The surface our nanobody covers belongs to a DUF167 domain-containing protein from Chloroflexota. A strand there offers its backbone for hydrogen bonding, beside a largely hydrophobic helical patch with polar loop residues at its rim.

Here is the target: MKPKRLINPQFHNGRGGAAIAVHIKVNAAQDGILRISREGKVYIQLAAKNKSEIDANLVAFVAAFFSVKTHQVELLGNPASNERLVTITGLTTEDLQRKITAAAD

And here is the starting nanobody, numbered sequentially along its chain: QVQLVETGGGLVQPGGSLKLSCAASGSTSSIISMGWYRQAPGKQRELVATMSKSGGTVSEDSVKGRFTISRDNAKNTVYLQMNSLKPEDTAVYYCNALTFSRAFLLYWGQGTQVTVSS

A model of the two together, with the target as the first chain:
């Protein structure tokens, strides 16, 4: 397994959440995380086939991967881009890193 | 590839019990967690309970004390014991498995219907 680090902790004042930078690849056979760069960008593949499904699929996948509810996951970024900032309320960046590390254990 | 087969759903009266089973086959040595989710009509699929390879569990607050996740490693099977069922537990229950070898991949079962109705 390659080392995986989430580098950009995002703390939202008064909310307690974490953020990860994501690059999206569509038309995959399975939802999954392909790799995490040394800078902490998470490369996610999704089974979504069209633009209207991408964001919903991303939210559902992130929620399942981190074991949170879908309303805890929000997306920022240009819908035309293959990149998003994903915020997760109720978890810290250390929580996200620990879940990735523990999931790979 | 991992395939998941859920069994054990059905119709039950309020206060009753059901035990769901999810049997995994294929590349099962790569499984790092298994879990149960449910989707009620008109709602999003939501977490019920998960169990990691090390045995750690996470459960939704509304099911704590009523639902218990367990596993049989020899059979690559995870279970959900559901007690004190309520009408609001009515949903399609899905098993999933998270795998890791070179990438993290998420697999879902077909779902099994649980209906709690008088």
């Amino acid at each position: 397994m390659k080392p995986k680090r989430l580098i950009n902790p995002q703390f939202h004042n008064g909310r307690g959440g974490a953020a990860i930078a994501v690059h999206i690849k569509v038309n995959a056979a399975q939802d999954g995380i392909l790799r995490i760069s040394r800078e902490g960008k998470v490369y996610i593949q999704l089974a979504a086939k069209n633009k209207s499904e991408i964001d919903a699929n991303l939210v559902a996948f992130v929620a399942a991967f981190f074991s949170v509810k879908t309303h805890q996951v929000e997306l920022l970024g240009n819908p035309a881009s293959n990149e998003r900032l994903v915020t997760i309320t109720g978890l810290t960046t250390e929580d996200l890193q620990r879940k990735i590390t523990a999931a790979a254990d | 590839q991992v395939q998941l087969v859920e069994t054990g759903g059905g119709l039950v009266q309020p206060g009753g019990s059901l035990k769901l089973s999810c049997a995994a086959s294929g590349s099962t040595s790569s499984i790092i967690s298994m879990g149960w989710y449910r989707q009620a009509p008109g709602k999003q699929r939501e977490l019920v309970a998960t169990m990691s390879k090390s045995g750690g569990t996470v459960s939704e607050d509304s099911v704590k004390g009523r639902f218990t996740i367990s596993r049989d490693n020899a059979k690559n099977t995870v279970y959900l014991q559901m007690n004190s069922l309520k009408p609001e537990d009515t949903a399609v229950y899905y098993c999933n498995a998270l795998t890791f070898s070179r990438a993290f991949l998420l697999y879902w079962g077909q779902g099994t219907q649980v209906t709690v109705s008088s």

Every structure and binding effect here is computed by a prediction model, not measured in a laboratory.

At the start, the binder's CDR3 loop lies along that strand, with F104 and L106 making backbone hydrogen bonds to target I33 and D31. Binder F104 also nestles among target I33, F65, I100 and A103. Both chains have an A103, but swaps always refer to the binder.

We begin with T50→Y + L98→I + L105→H. Versus the start, this design is predicted to be a far weaker binder. Binder L98 rests on target F65, while T50 and L105 only graze the surface. The model cannot place the variant reliably, so we cannot single out a swap.

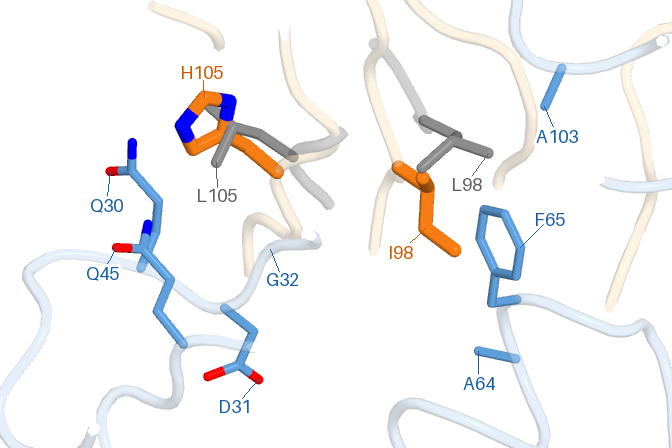
L105→H and L98→I near target D31, Q45 and F65, with old side chains gray, new ones orange and target residues blue. Here and below, any dashes link polar atoms that lie close in one sampled model; only those that persist from model to model count as bonds in the text.

K53→V + Y107→R is expected to impair binding severely. Binder K53 brushes target D105, and Y107 lies against target Q30. No dependable pose emerges, but flexible arginine may be a poor substitute for tyrosine's flat ring.

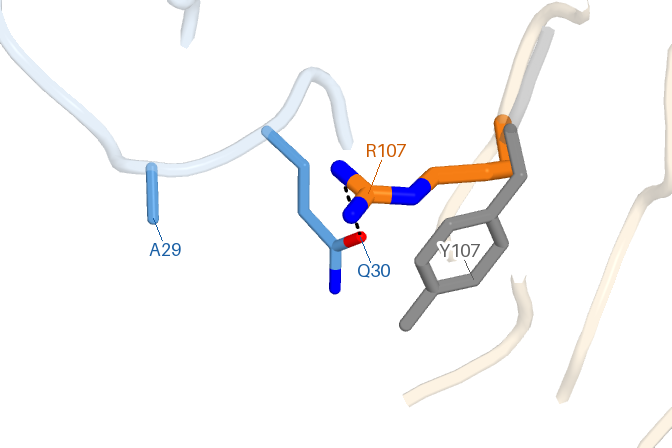
Y107→R beside target A29 and Q30.

With I32→W + Y107→T, the binder's predicted hold is much weaker, and its placement is uncertain. Tryptophan may crowd the spot where binder I32 meets target A103, and threonine offers target Q30 less surface than tyrosine does.

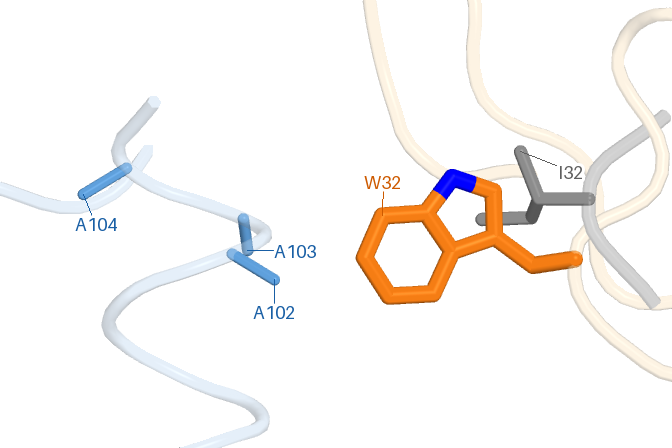
I32→W beside target A102, A103 and A104.

Next, I32→G + F104→L is modelled as a much weaker binder than the start. We get no trustworthy structure. Both swaps shrink side chains touching target A103, and leucine plausibly underfills the hydrophobic site that binder F104 occupies.

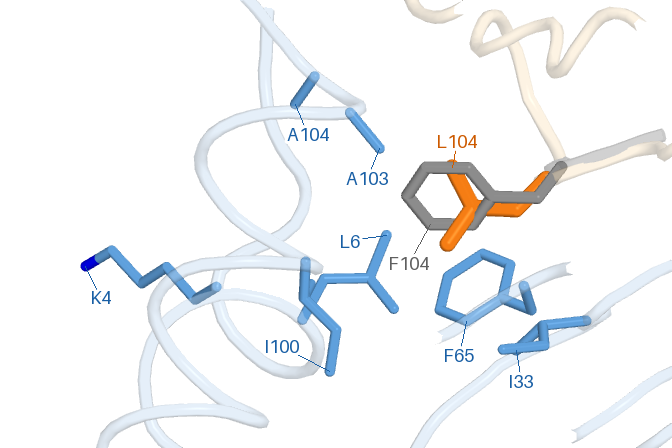
F104→L among target I33, F65, I100 and A103.

I32→L + A103→R + F104→Y is predicted to impair binding. Binder Y104 keeps the backbone bond and most of the packing, but loses target I100. L32 lets go of target A103, and R103 only skims target L34, where alanine sits snugly. The binder shifts, gaining a salt bridge from its D61 to target K69 but bringing its K64 near that same positive charge. Lost contacts with target A64, T70 and A104 may outweigh the gain.

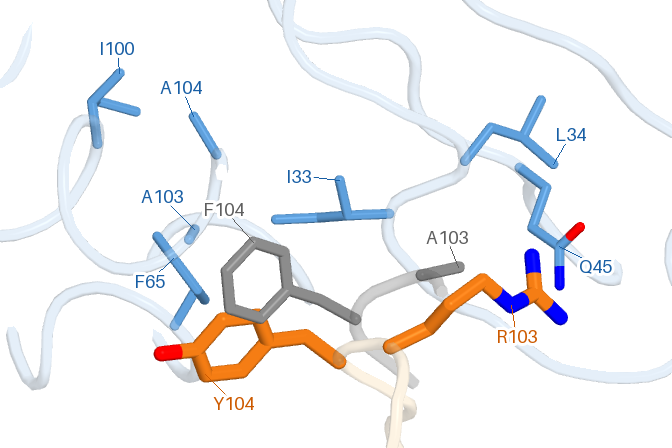
F104→Y and A103→R near target I33, L34 and F65.

In the L98→M + L106→F design, the modelled grip is far weaker, with no reliable pose. The original leucines lean on target F65 and F61, respectively. Both replacements are hydrophobic too, which suggests that shape matters here.

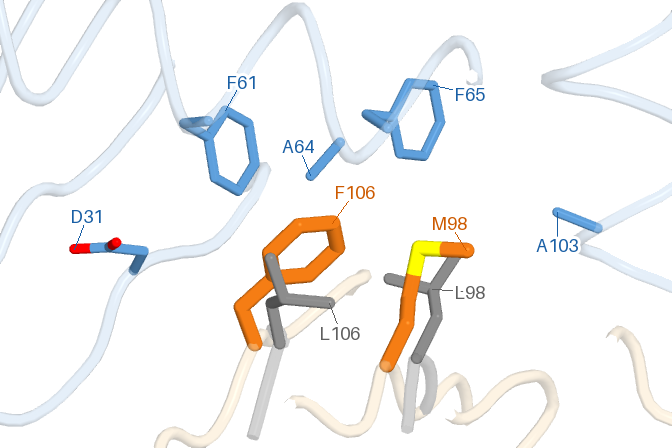
L106→F and L98→M beside target F61, A64 and F65.

Against the start, I32→L + L98→I + Y107→L is expected to bind far more weakly. The original residues meet target A103, F65 and Q30, and the new contacts are unresolved. Altered branching or the missing ring could disturb the fit.

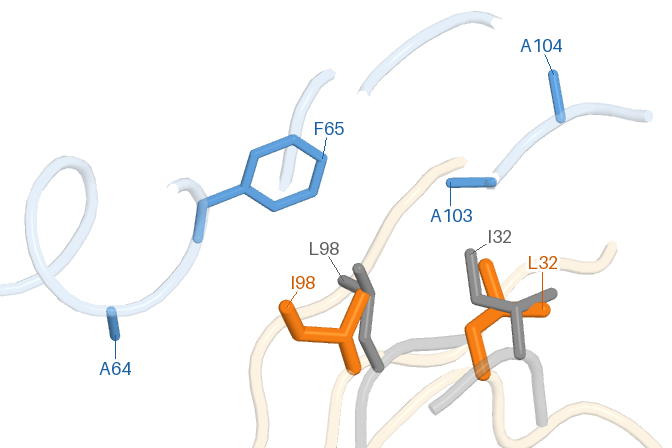
L98→I and I32→L near target F65 and A103.

I32→F + K53→H is predicted to weaken binding greatly. Phenylalanine adds bulk beside target A103, and histidine largely removes a positive charge near target D105. Without a credible pose, either explanation remains a guess.

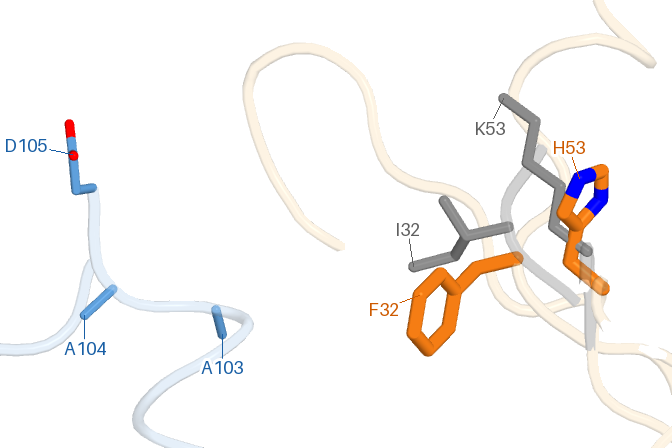
I32→F and K53→H near target A103, A104 and D105.

With I32→L + F100→L, the expected hold is much weaker. Binder I32 and F100 cover target A103 and A104, and leucines may fit those small residues less well, though the model settles on no clear arrangement.

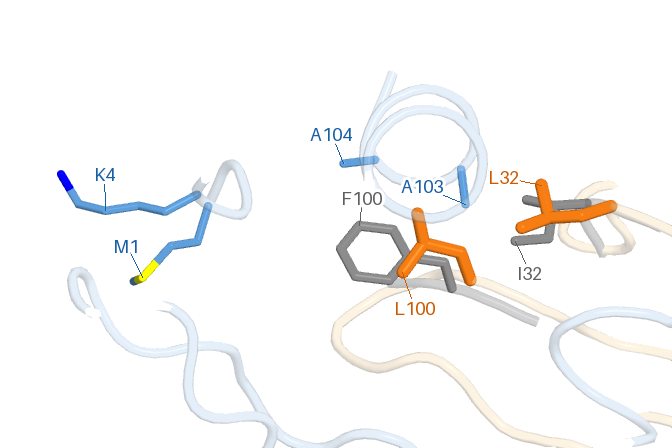
F100→L and I32→L near target K4, A103 and A104.

The I32→L + F100→Y + F104→Y design is computed to be a far weaker binder than the start, still our best design so far. Two rings that touch nonpolar target residues gain hydroxyls, which can be costly to bury. With the pose undetermined, however, contacts cannot settle the cause.

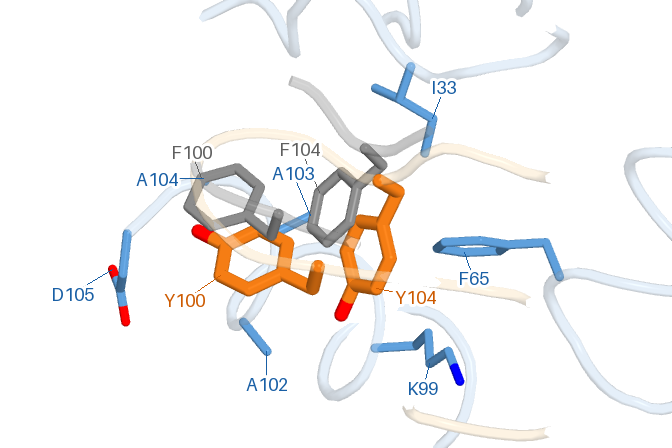
F104→Y and F100→Y near target I33, F65 and A104.

S52→K + A103→R + F104→Y is predicted to improve binding. Binder K52 just reaches target S67, where serine has no stable contact. R103 again skims target L34, and Y104 retains target I33, F65 and A103. As the binder shifts, its Y37 moves its packing from target A64 to A60 and hydrogen-bonds to the A60 backbone, while its L47 meets target K69. Binder I32 leaves target A103, and Q44 loses its bond to target T70.

We have seen two of these swaps lose alongside I32→L, so their effect seems to depend on their company, perhaps through how the framework sits. S52→K, A103→R and F104→Y all carry forward in the best design so far.

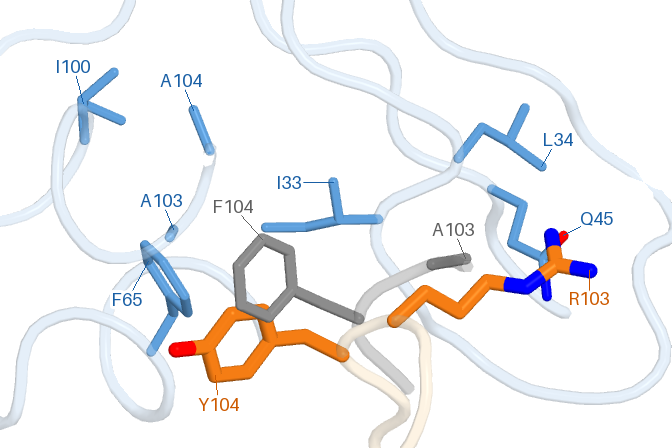
F104→Y and A103→R beside target I33, L34, Q45 and F65.

After R103→F + Y104→N, the predicted hold is far weaker, and no convincing complex appears. Binder R103 touches the target only lightly, so the likelier cost is putting small, polar asparagine where a ring meets target I33 and F65.

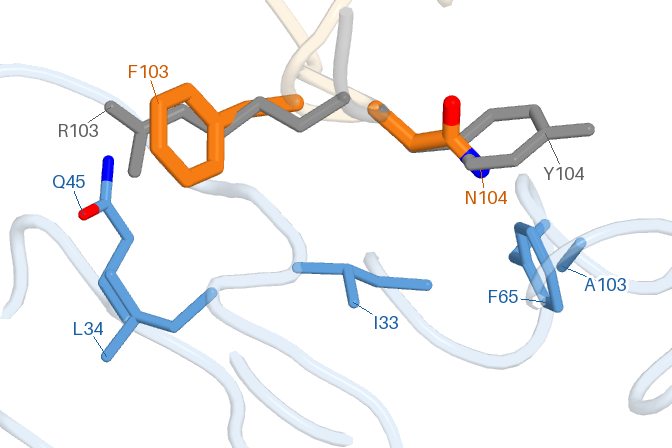
Y104→N and R103→F, laid onto the earlier design's pose, near target I33, L34 and F65.

Versus the best design so far, Y104→K + L106→G is expected to be a much weaker binder. Its pose is unresolved, but lysine would bring charge into a hydrophobic site, and glycine removes the side chain covering target F61 and A64.

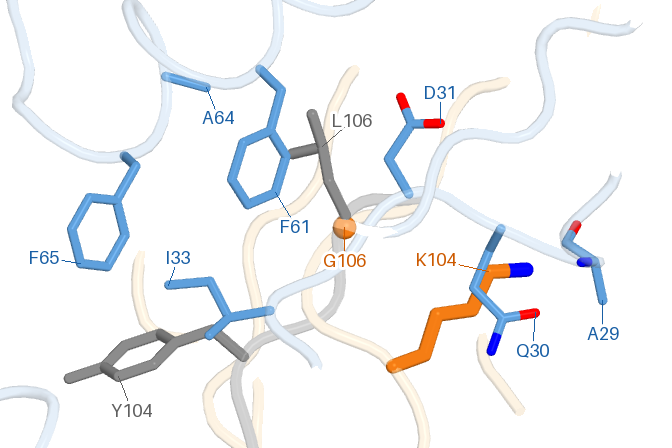
Y104→K and L106→G, laid onto the earlier design's pose, near target D31, I33, F61 and F65.

K52→Y + L105→F + L106→G is predicted to damage binding badly, leaving no dependable placement. Two lightly touching residues become aromatic, and binder L106 again loses its side chain. Glycine could still bond to target D31, but its flexibility may loosen that pairing.

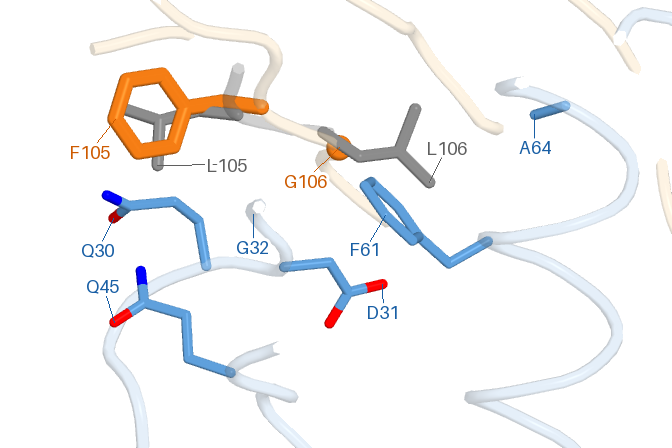
L106→G and L105→F near target D31, Q45 and F61.

In the K52→S + R103→G + Y104→F design, the computed hold is much weaker. This is simply the starting sequence with glycine at binder position 103. F104 keeps the same contacts as tyrosine, but the binder slides back, regaining its old contacts with target A103, A64 and T70 while losing the newer ones with A60 and K69. That suggests the framework's seating matters, although a floppier CDR3 could contribute.

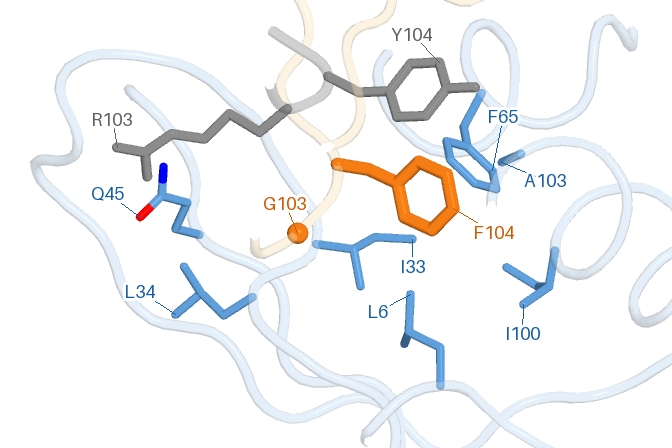
Y104→F and R103→G near target I33, L34 and F65.

Compared with the best design so far, I32→L + V58→L is predicted to be the stronger binder. Binder V58 rests on target K69, and the longer leucine reaches V68 as well. Binder position 32 has no lasting contact before or after, so the added packing is the likelier explanation, though it is never tested alone. Both swaps stay.

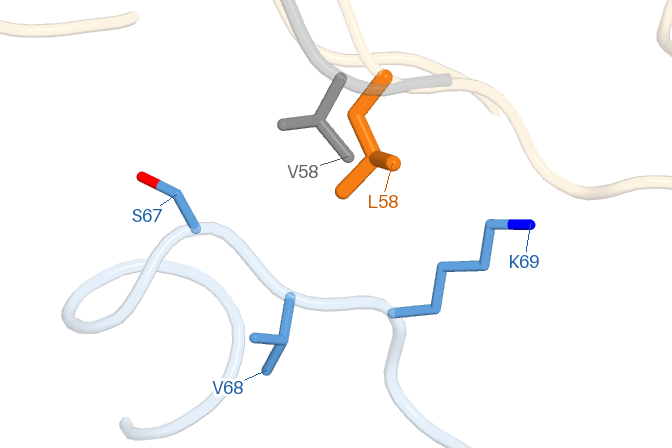
V58→L beside target S67, V68 and K69.

That gives us the best design overall, I32→L + S52→K + V58→L + A103→R + F104→Y, with a confidently modelled interface and far stronger predicted binding than the start.

Here is its sequence: QVQLVETGGGLVQPGGSLKLSCAASGSTSSILSMGWYRQAPGKQRELVATMKKSGGTLSEDSVKGRFTISRDNAKNTVYLQMNSLKPEDTAVYYCNALTFSRRYLLYWGQGTQVTVSS

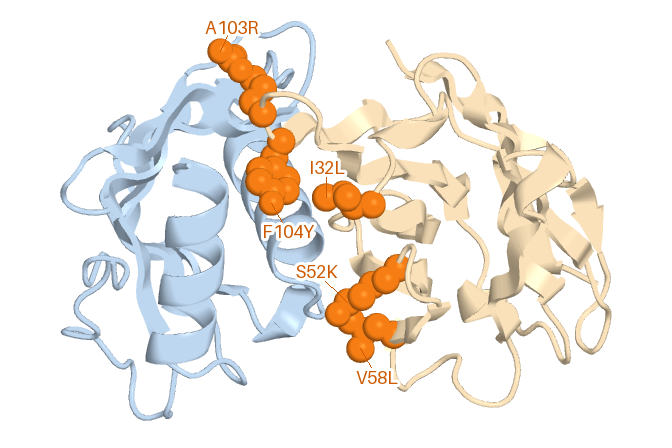
The whole final complex, with the target pale blue, the binder pale orange and side chains that differ from the start as orange spheres.

So what does this target want? The predictions favor a CDR3 whose positions 104 and 106 pair with the backbone of target I33 and D31. They favor an aromatic ring at 104 against target I33, F65 and A103, leucine at 106 over target F61 and A64, and tyrosine at 107 against target Q30.

They also favor a well-seated framework and CDR2. Binder Y37 and W108 lay their rings on target A60 and hydrogen-bond to its backbone and to target D31, respectively. Around target K69, leucines at binder positions 47 and 58 supply packing, S59 a backbone hydrogen bond and acidic D61 a salt bridge, although binder K64 leaves a like charge nearby.

The warnings are less certain, because every swap comes in company. Still, the predictions argue against losing the ring at binder position 104 or 107, putting glycine at 103 or 106, placing a bulky aromatic at 32, or assuming that any hydrophobic residue can stand in for the binder's L98, F100 or L106.